The target is the phage gp6-like head-tail connector protein from Hyphomicrobiales.

Target sequence: MRSLVEILTPAASAALTTLARVKGELDIKTKDDDEVLLAKINEASSDIEAALGFRVPKEDVKETFWHDTVSLPAAPISRTGLGTPPETTLFLSRKKVRSIASVVVDDETLDPSEYRVDGDAGLLDRLDSDGYPCVWRFCKSVIVTMTAGYILPGSSGRDLPYGIEGAVVALVSSYWASKGRDTTLRSEEIPGVIRRDYWVGAVGDPELLPPRILASLVQFRRFIAAVA

Starting minibinder: HHISNEEALELTVKGEKVIKELREILKANPDSYEVYYTYDQAVKMYQYINEKILTALQKGDQKSLRAAVAELRQFIQAAEKLRDDLRAQ

Structure prediction before any mutation:
Amino acid sequence: MRSLVEILTPAASAALTTLARVKGELDIKTKDDDEVLLAKINEASSDIEAALGFRVPKEDVKETFWHDTVSLPAAPISRTGLGTPPETTLFLSRKKVRSIASVVVDDETLDPSEYRVDGDAGLLDRLDSDGYPCVWRFCKSVIVTMTAGYILPGSSGRDLPYGIEGAVVALVSSYWASKGRDTTLRSEEIPGVIRRDYWVGAVGDPELLPPRILASLVQFRRFIAAVA
Amino acid sequence: HHISNEEALELTVKGEKVIKELREILKANPDSYEVYYTYDQAVKMYQYINEKILTALQKGDQKSLRAAVAELRQFIQAAEKLRDDLRAQ
């Protein structure tokens, strides 16, 4: 299935760390560079999100899934040796799913008993009226309306993993040491953020991030889901 | 054998590379239903394996991590063969 994300209530901020945290890390005591540091925080936050493969801040979103073809493929997938992916599970573009407002299948709203979410992983299982797993594959459309994402540093009740914030701080420190490296890495990113969360070559590419920073993110990454 | 974060990263990056290569074949063959369906199934299977790896890393479950990594190695081998077969067509 292909998907499209519509943001219903955007996050108030996209910054995954605070100016105070970064200035403490860099031992910067003046306000002279605050605007530049905020820009680098936003840059690093965007790069870390691309490496993670999902939108990190808490938002209200509607994700629409559909098949973009009415014809069946002729190729016998069983001969590839790839295995058969689970047909009862829908991979949401978001992780840390806090609540599902609705799931609509072919213009019919499912009862909450007809699905089950793994909020941390962003997995949506379909259930029949008896609670047995059933497939999404024969659906023409699925529309999931949800609240997903982390409460960011600088807000009351922050729950962003410190490992993610630490990676952002380390990346800002790297950018700061490079001075004059404005947005060149982002110029090749496709900003058409109707999310299929691509791994895009210029931004979020593992080859463009320090390998140690990228390794520290492995346990949080859903990056491959974003490639789809 | 203990699988480090760095080893898990190396393998997932290798898997990502082969998926990107399959995507380039799709872009070169936009009207091929065989290439489209094969790519869609490859992406879904890789997403499933990757979630097992992430869950195992988050829980510190090395037994599950070794099993998911073995699945990933087999997937990469199959996907590389598929890539080569599609390029020969």

All structures and binding outcomes here are computed predictions, with no measurements behind them.

Q: Binder Met45, in helix 2, lies against the target loop at Gly83, Thr84 and Pro85. What does Met45Arg do?

A: It underperforms the starting design in silico, and no reliable complex emerges. A charged side chain probably suits this uncharged stretch of loop less well than methionine does.

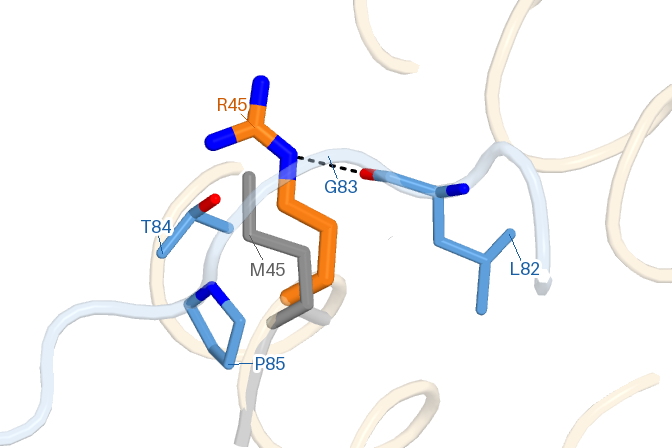
Met45Arg, with the old side chain gray, the new one orange, and target Leu82, Gly83, Thr84 and Pro85 blue. Dashes in these pictures mark polar contacts in a single prediction; the text follows the consensus of the predictions, so the two can differ.

Q: Further along binder helix 2, Leu57 contacts target Val218 and Gln219. How does Leu57Glu fare?

A: Predicted binding is weaker, and the binder's placement is uncertain. The likely cost is putting a carboxylate where leucine covers a nonpolar valine.

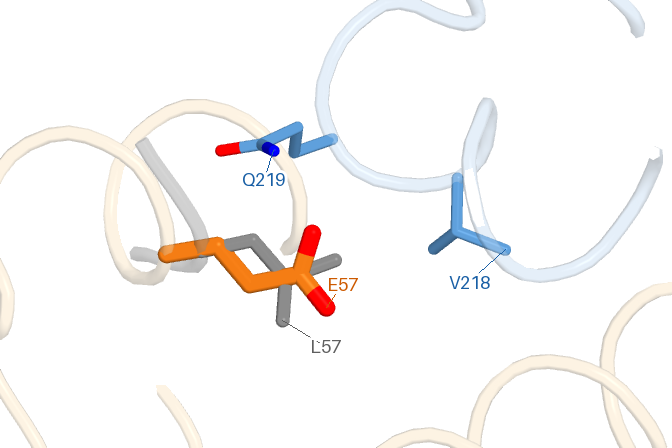
Leu57Glu, overlaid on the earlier design's pose, beside target Val218 and Gln219.

Q: Binder Val43, also in helix 2, has no consistent target contact. What happens with Val43Trp?

A: The substitution is predicted to impair binding. No dependable pose shows why, though the large indole may be hard to accommodate.

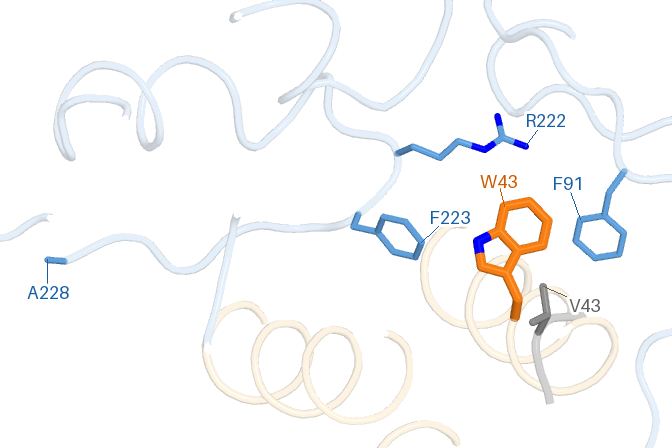
Val43Trp with target Phe91, Arg222, Phe223 and Ala228.

Q: Arg23, in binder helix 1, likewise lacks a steady partner on the target. What about Arg23Lys?

A: This design underperforms in silico and has no well-defined bound position. The positive charge is preserved, and the contacts offer no explanation.

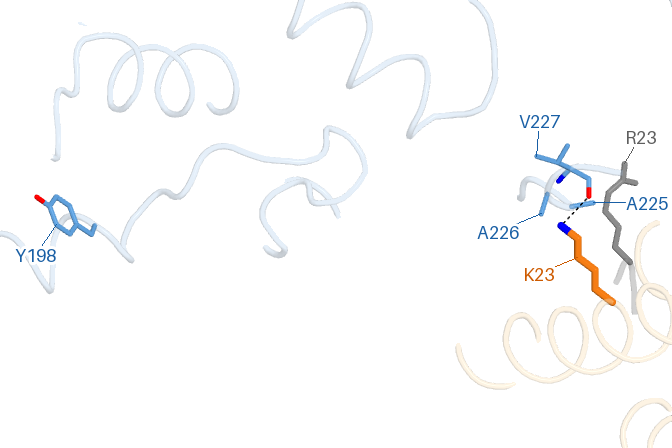
Arg23Lys with target Tyr198, Ala225, Ala226 and Val227.

Q: Binder Leu9, in helix 1, rests on a target helix at Leu214, Ala215 and Val218. What follows from Leu9Ala?

A: Weaker predicted binding, so the start remains the best design so far. The complex is uncertain, but alanine is presumably too short to cover this hydrophobic patch.

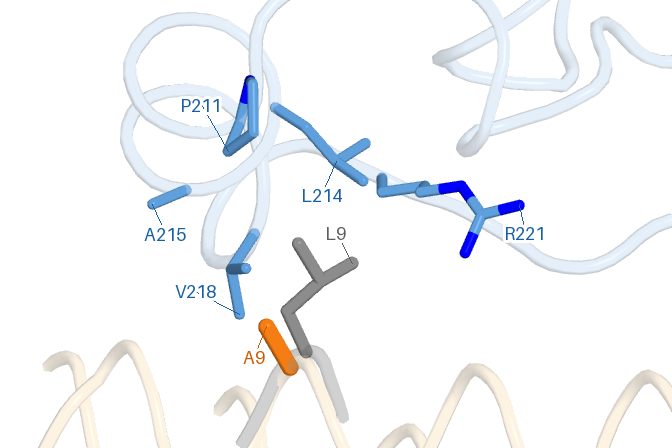
Leu9Ala with target Leu214, Ala215 and Val218.

Q: Binder Lys27, in helix 1, makes no lasting target contact, while Tyr37, in helix 2, leans on target Pro73. How do Lys27Glu and Tyr37Leu fare together?

A: The pair outperforms the start in silico, and both are carried forward. Glu27 has no steady partner in this model, and Leu37 only grazes target Leu72, Pro73 and Ala75. Binder Gln41 leaves target Pro85 for Thr80 and Leu82, hydrogen-bonding to the threonine, while binder Tyr36 loses its packing against target Asp68. Helix 2 may settle better against the loop, but neither substitution can be credited alone.

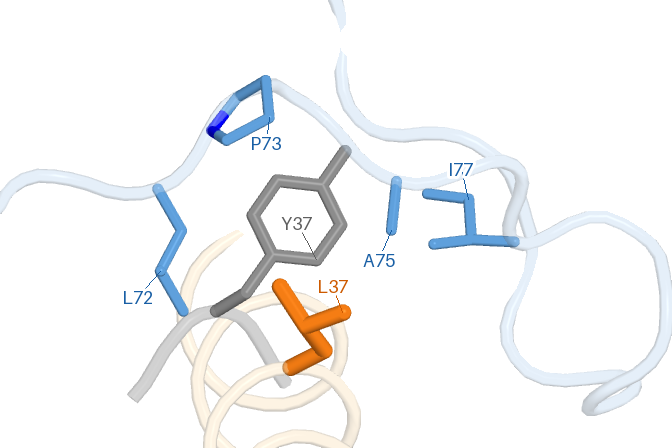
Tyr37Leu with target Leu72, Pro73, Ala75 and Ile77.

Q: In the best design so far, Tyr48 of helix 2 sits against target Pro86. What does Tyr48Lys do?

A: Predicted binding is much weaker, with no trustworthy pose. Aromatic rings fit well against proline, and a flexible, charged lysine probably cannot replace that flat surface.

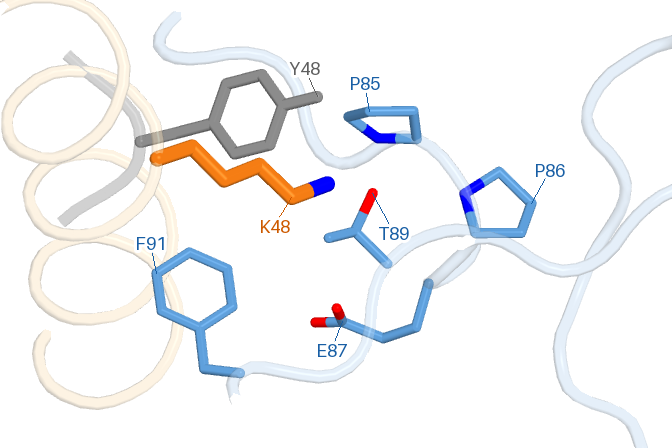
Tyr48Lys with target Pro85, Pro86, Glu87, Thr89 and Phe91.

Q: Binder Glu51, in helix 2, touches target Phe91 and forms salt bridges with target Lys95 and Arg222. What is the result of Glu51Gly?

A: It is predicted to impair binding. Gly51 loses those contacts and only skims target Ala121. Binder Tyr33 and Tyr48 pick up target Val70 and Pro85, respectively, but this apparently does not make up for the missing side chain. Glycine may also loosen the helix.

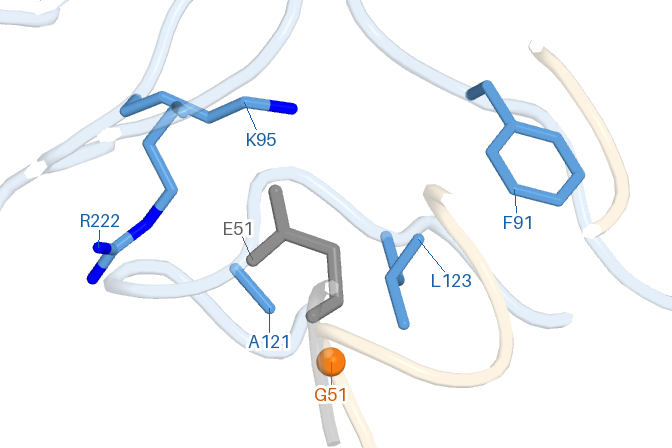
Glu51Gly with target Phe91, Lys95, Ala121, Leu123 and Arg222.

Q: Binder Ala42, in helix 2, just brushes target Leu82. How does Ala42Lys compare?

A: It underperforms by a wide margin in silico, and the binder cannot be placed reliably. There may be little room for a long, charged side chain beside that leucine.

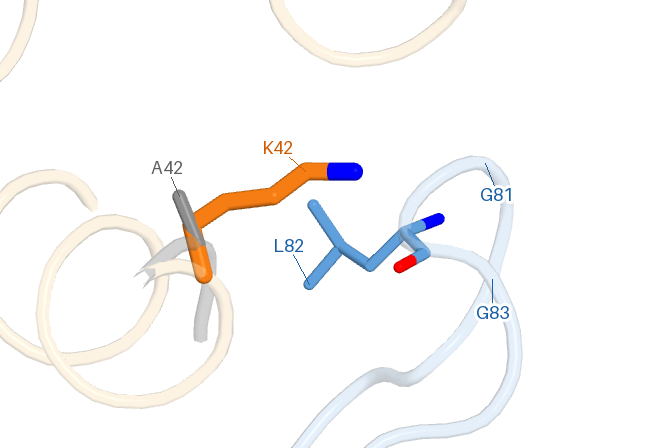
Ala42Lys with target Gly81, Leu82 and Gly83.

Q: Binder Met45 covers target Gly83 to Pro85, and binder Gln47 contacts target Phe91 and Phe223. What comes of combining Met45Trp and Gln47Phe?

A: Together they are predicted to impair binding severely, leaving no convincing complex. The added rings may crowd the interface, though either or both could be responsible.

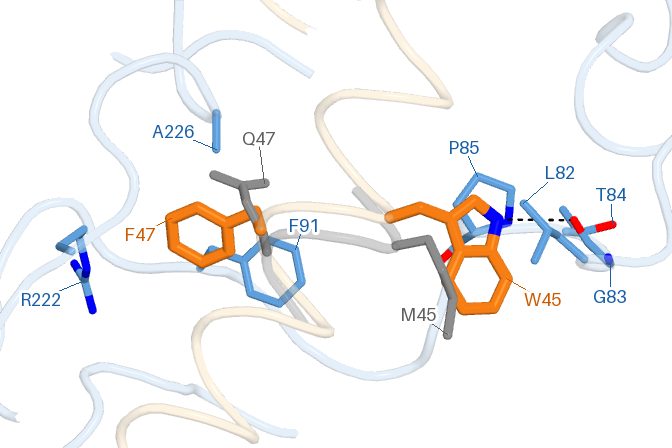
Met45Trp and Gln47Phe with target Leu82 to Pro85, Phe91, Arg222 and Ala226.

Q: Val13, in binder helix 1, has no regular contact with the target. What is the effect of Val13Leu?

A: Predicted binding is stronger, and Leu13 joins Glu27 and Leu37 in the best design so far. It lightly contacts target Leu214 and Arg221, while binder Gln58 gains packing against target Gln219. The longer side chain may extend the nonpolar surface next to binder Leu9.

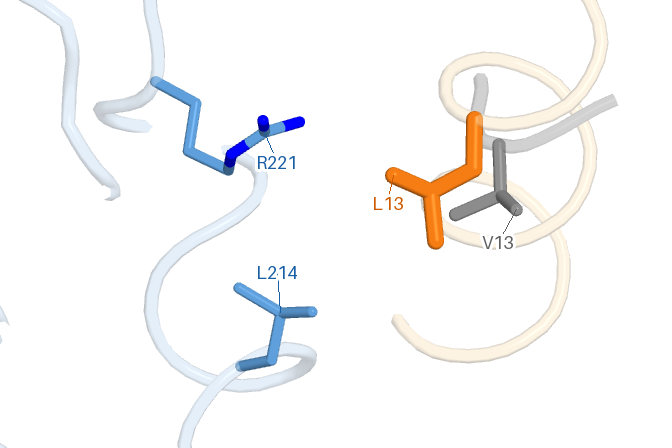
Val13Leu with target Leu214 and Arg221.

Q: Binder Leu57 still lies against target Val218 and Gln219. How does Leu57Thr do?

A: It underperforms the best design so far in silico. Thr57 keeps only a glancing contact with target Val218, and binder Glu6 loses touch with target Ala215. As with glutamate here, the loss of leucine's nonpolar bulk is the likely cause.

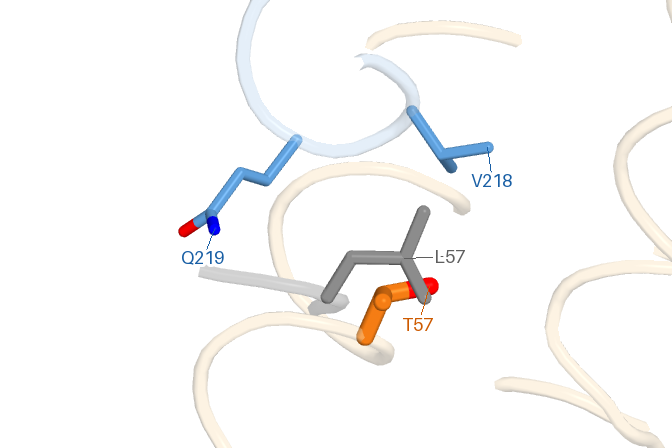
Leu57Thr with target Val218 and Gln219.

Q: In binder helix 1, Leu13 skims target Leu214 and Arg221, while binder Glu16 forms a salt bridge with that arginine and contacts target Phe223. What do Leu13Lys and Glu16Gln do together?

A: They make predicted binding far weaker. Lys13 finds no steady partner, and Gln16 scarcely reaches target Arg221 and Phe223. Removing a negative charge and adding a positive one near the arginine is probably unfavorable, but the two effects cannot be separated.

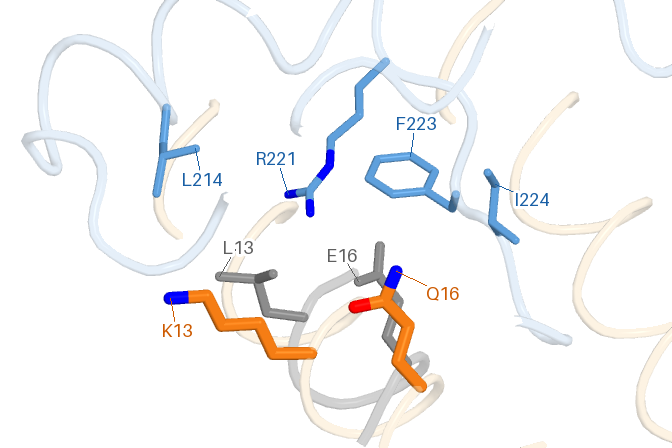
Leu13Lys and Glu16Gln with target Leu214, Arg221, Phe223 and Ile224.

Q: Binder Glu51 still forms salt bridges with target Lys95 and Arg222. What happens with Glu51Gln?

A: The substitution is predicted to improve binding and is kept. Gln51 gives up the salt bridges and nestles against target Phe91 and Leu123. Binder Lys44 gains a salt bridge with target Glu87, and binder Tyr48 gains contact with target Pro85. A neutral amide is probably easier than a carboxylate to bury beside target Phe91 and Leu123, and it fills space that glycine leaves empty.

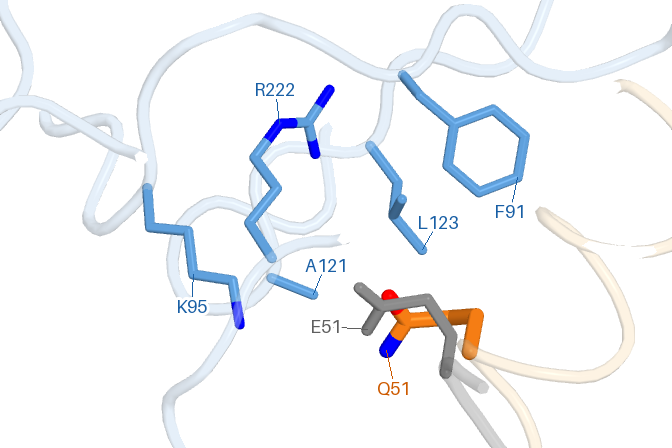
Glu51Gln with target Phe91, Lys95, Ala121, Leu123 and Arg222.

Q: Binder Glu16 pairs with target Arg221 and rests against target Phe223. How does Glu16Asp compare?

A: Predicted binding is much weaker. Asp16 keeps both contacts, yet binder Arg23, Tyr33 and Tyr48 lose touch with target Ala226, Leu72 and Pro85, respectively. Holding the salt bridge with a shorter side chain may pull the binder out of position elsewhere.

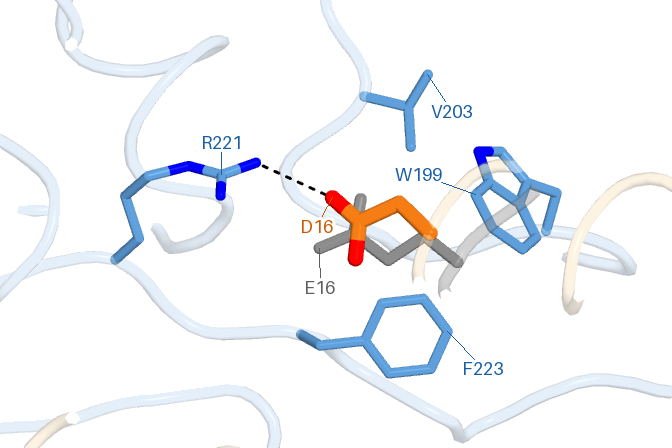
Glu16Asp with target Trp199, Val203, Arg221 and Phe223.

The best design overall carries Val13Leu, Lys27Glu, Tyr37Leu and Glu51Gln. It far outperforms the start in silico, and its interface is predicted with confidence.

Final sequence: HHISNEEALELTLKGEKVIKELREILEANPDSYEVYLTYDQAVKMYQYINQKILTALQKGDQKSLRAAVAELRQFIQAAEKLRDDLRAQ

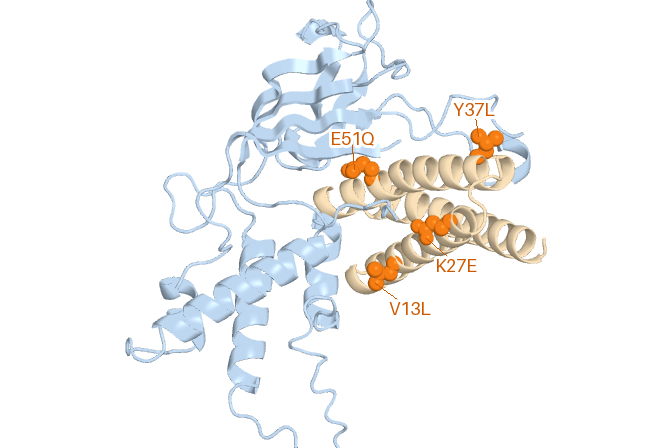
The final complex, with the target pale blue, the binder pale orange and the side chains that differ from the start as orange spheres.

Against the target helix bearing Leu214 and Val218, the predictions favor leucine-sized nonpolar side chains at binder positions 9, 13 and 57. Beside target Arg221, they favor glutamate at binder position 16, where length appears to matter even when the charge is kept. Along binder helix 2, they favor Met45 and an aromatic Tyr48 against the target's proline-rich loop, a small Ala42 near target Leu82, and a neutral Gln51 against target Phe91 and Leu123. Binder Gln41 and Lys44 add polar contacts in the final model, while Glu27 and Leu37 are supported only as a pair.

The predictions disfavor charged replacements at binder positions 42, 45, 48 and 57, shorter side chains at 9, 16, 51 and 57, and large rings at 45 and 47 together. Even positions without steady contacts at the start are not free to vary, since tryptophan at 43 and lysine at 23 each weaken predicted binding.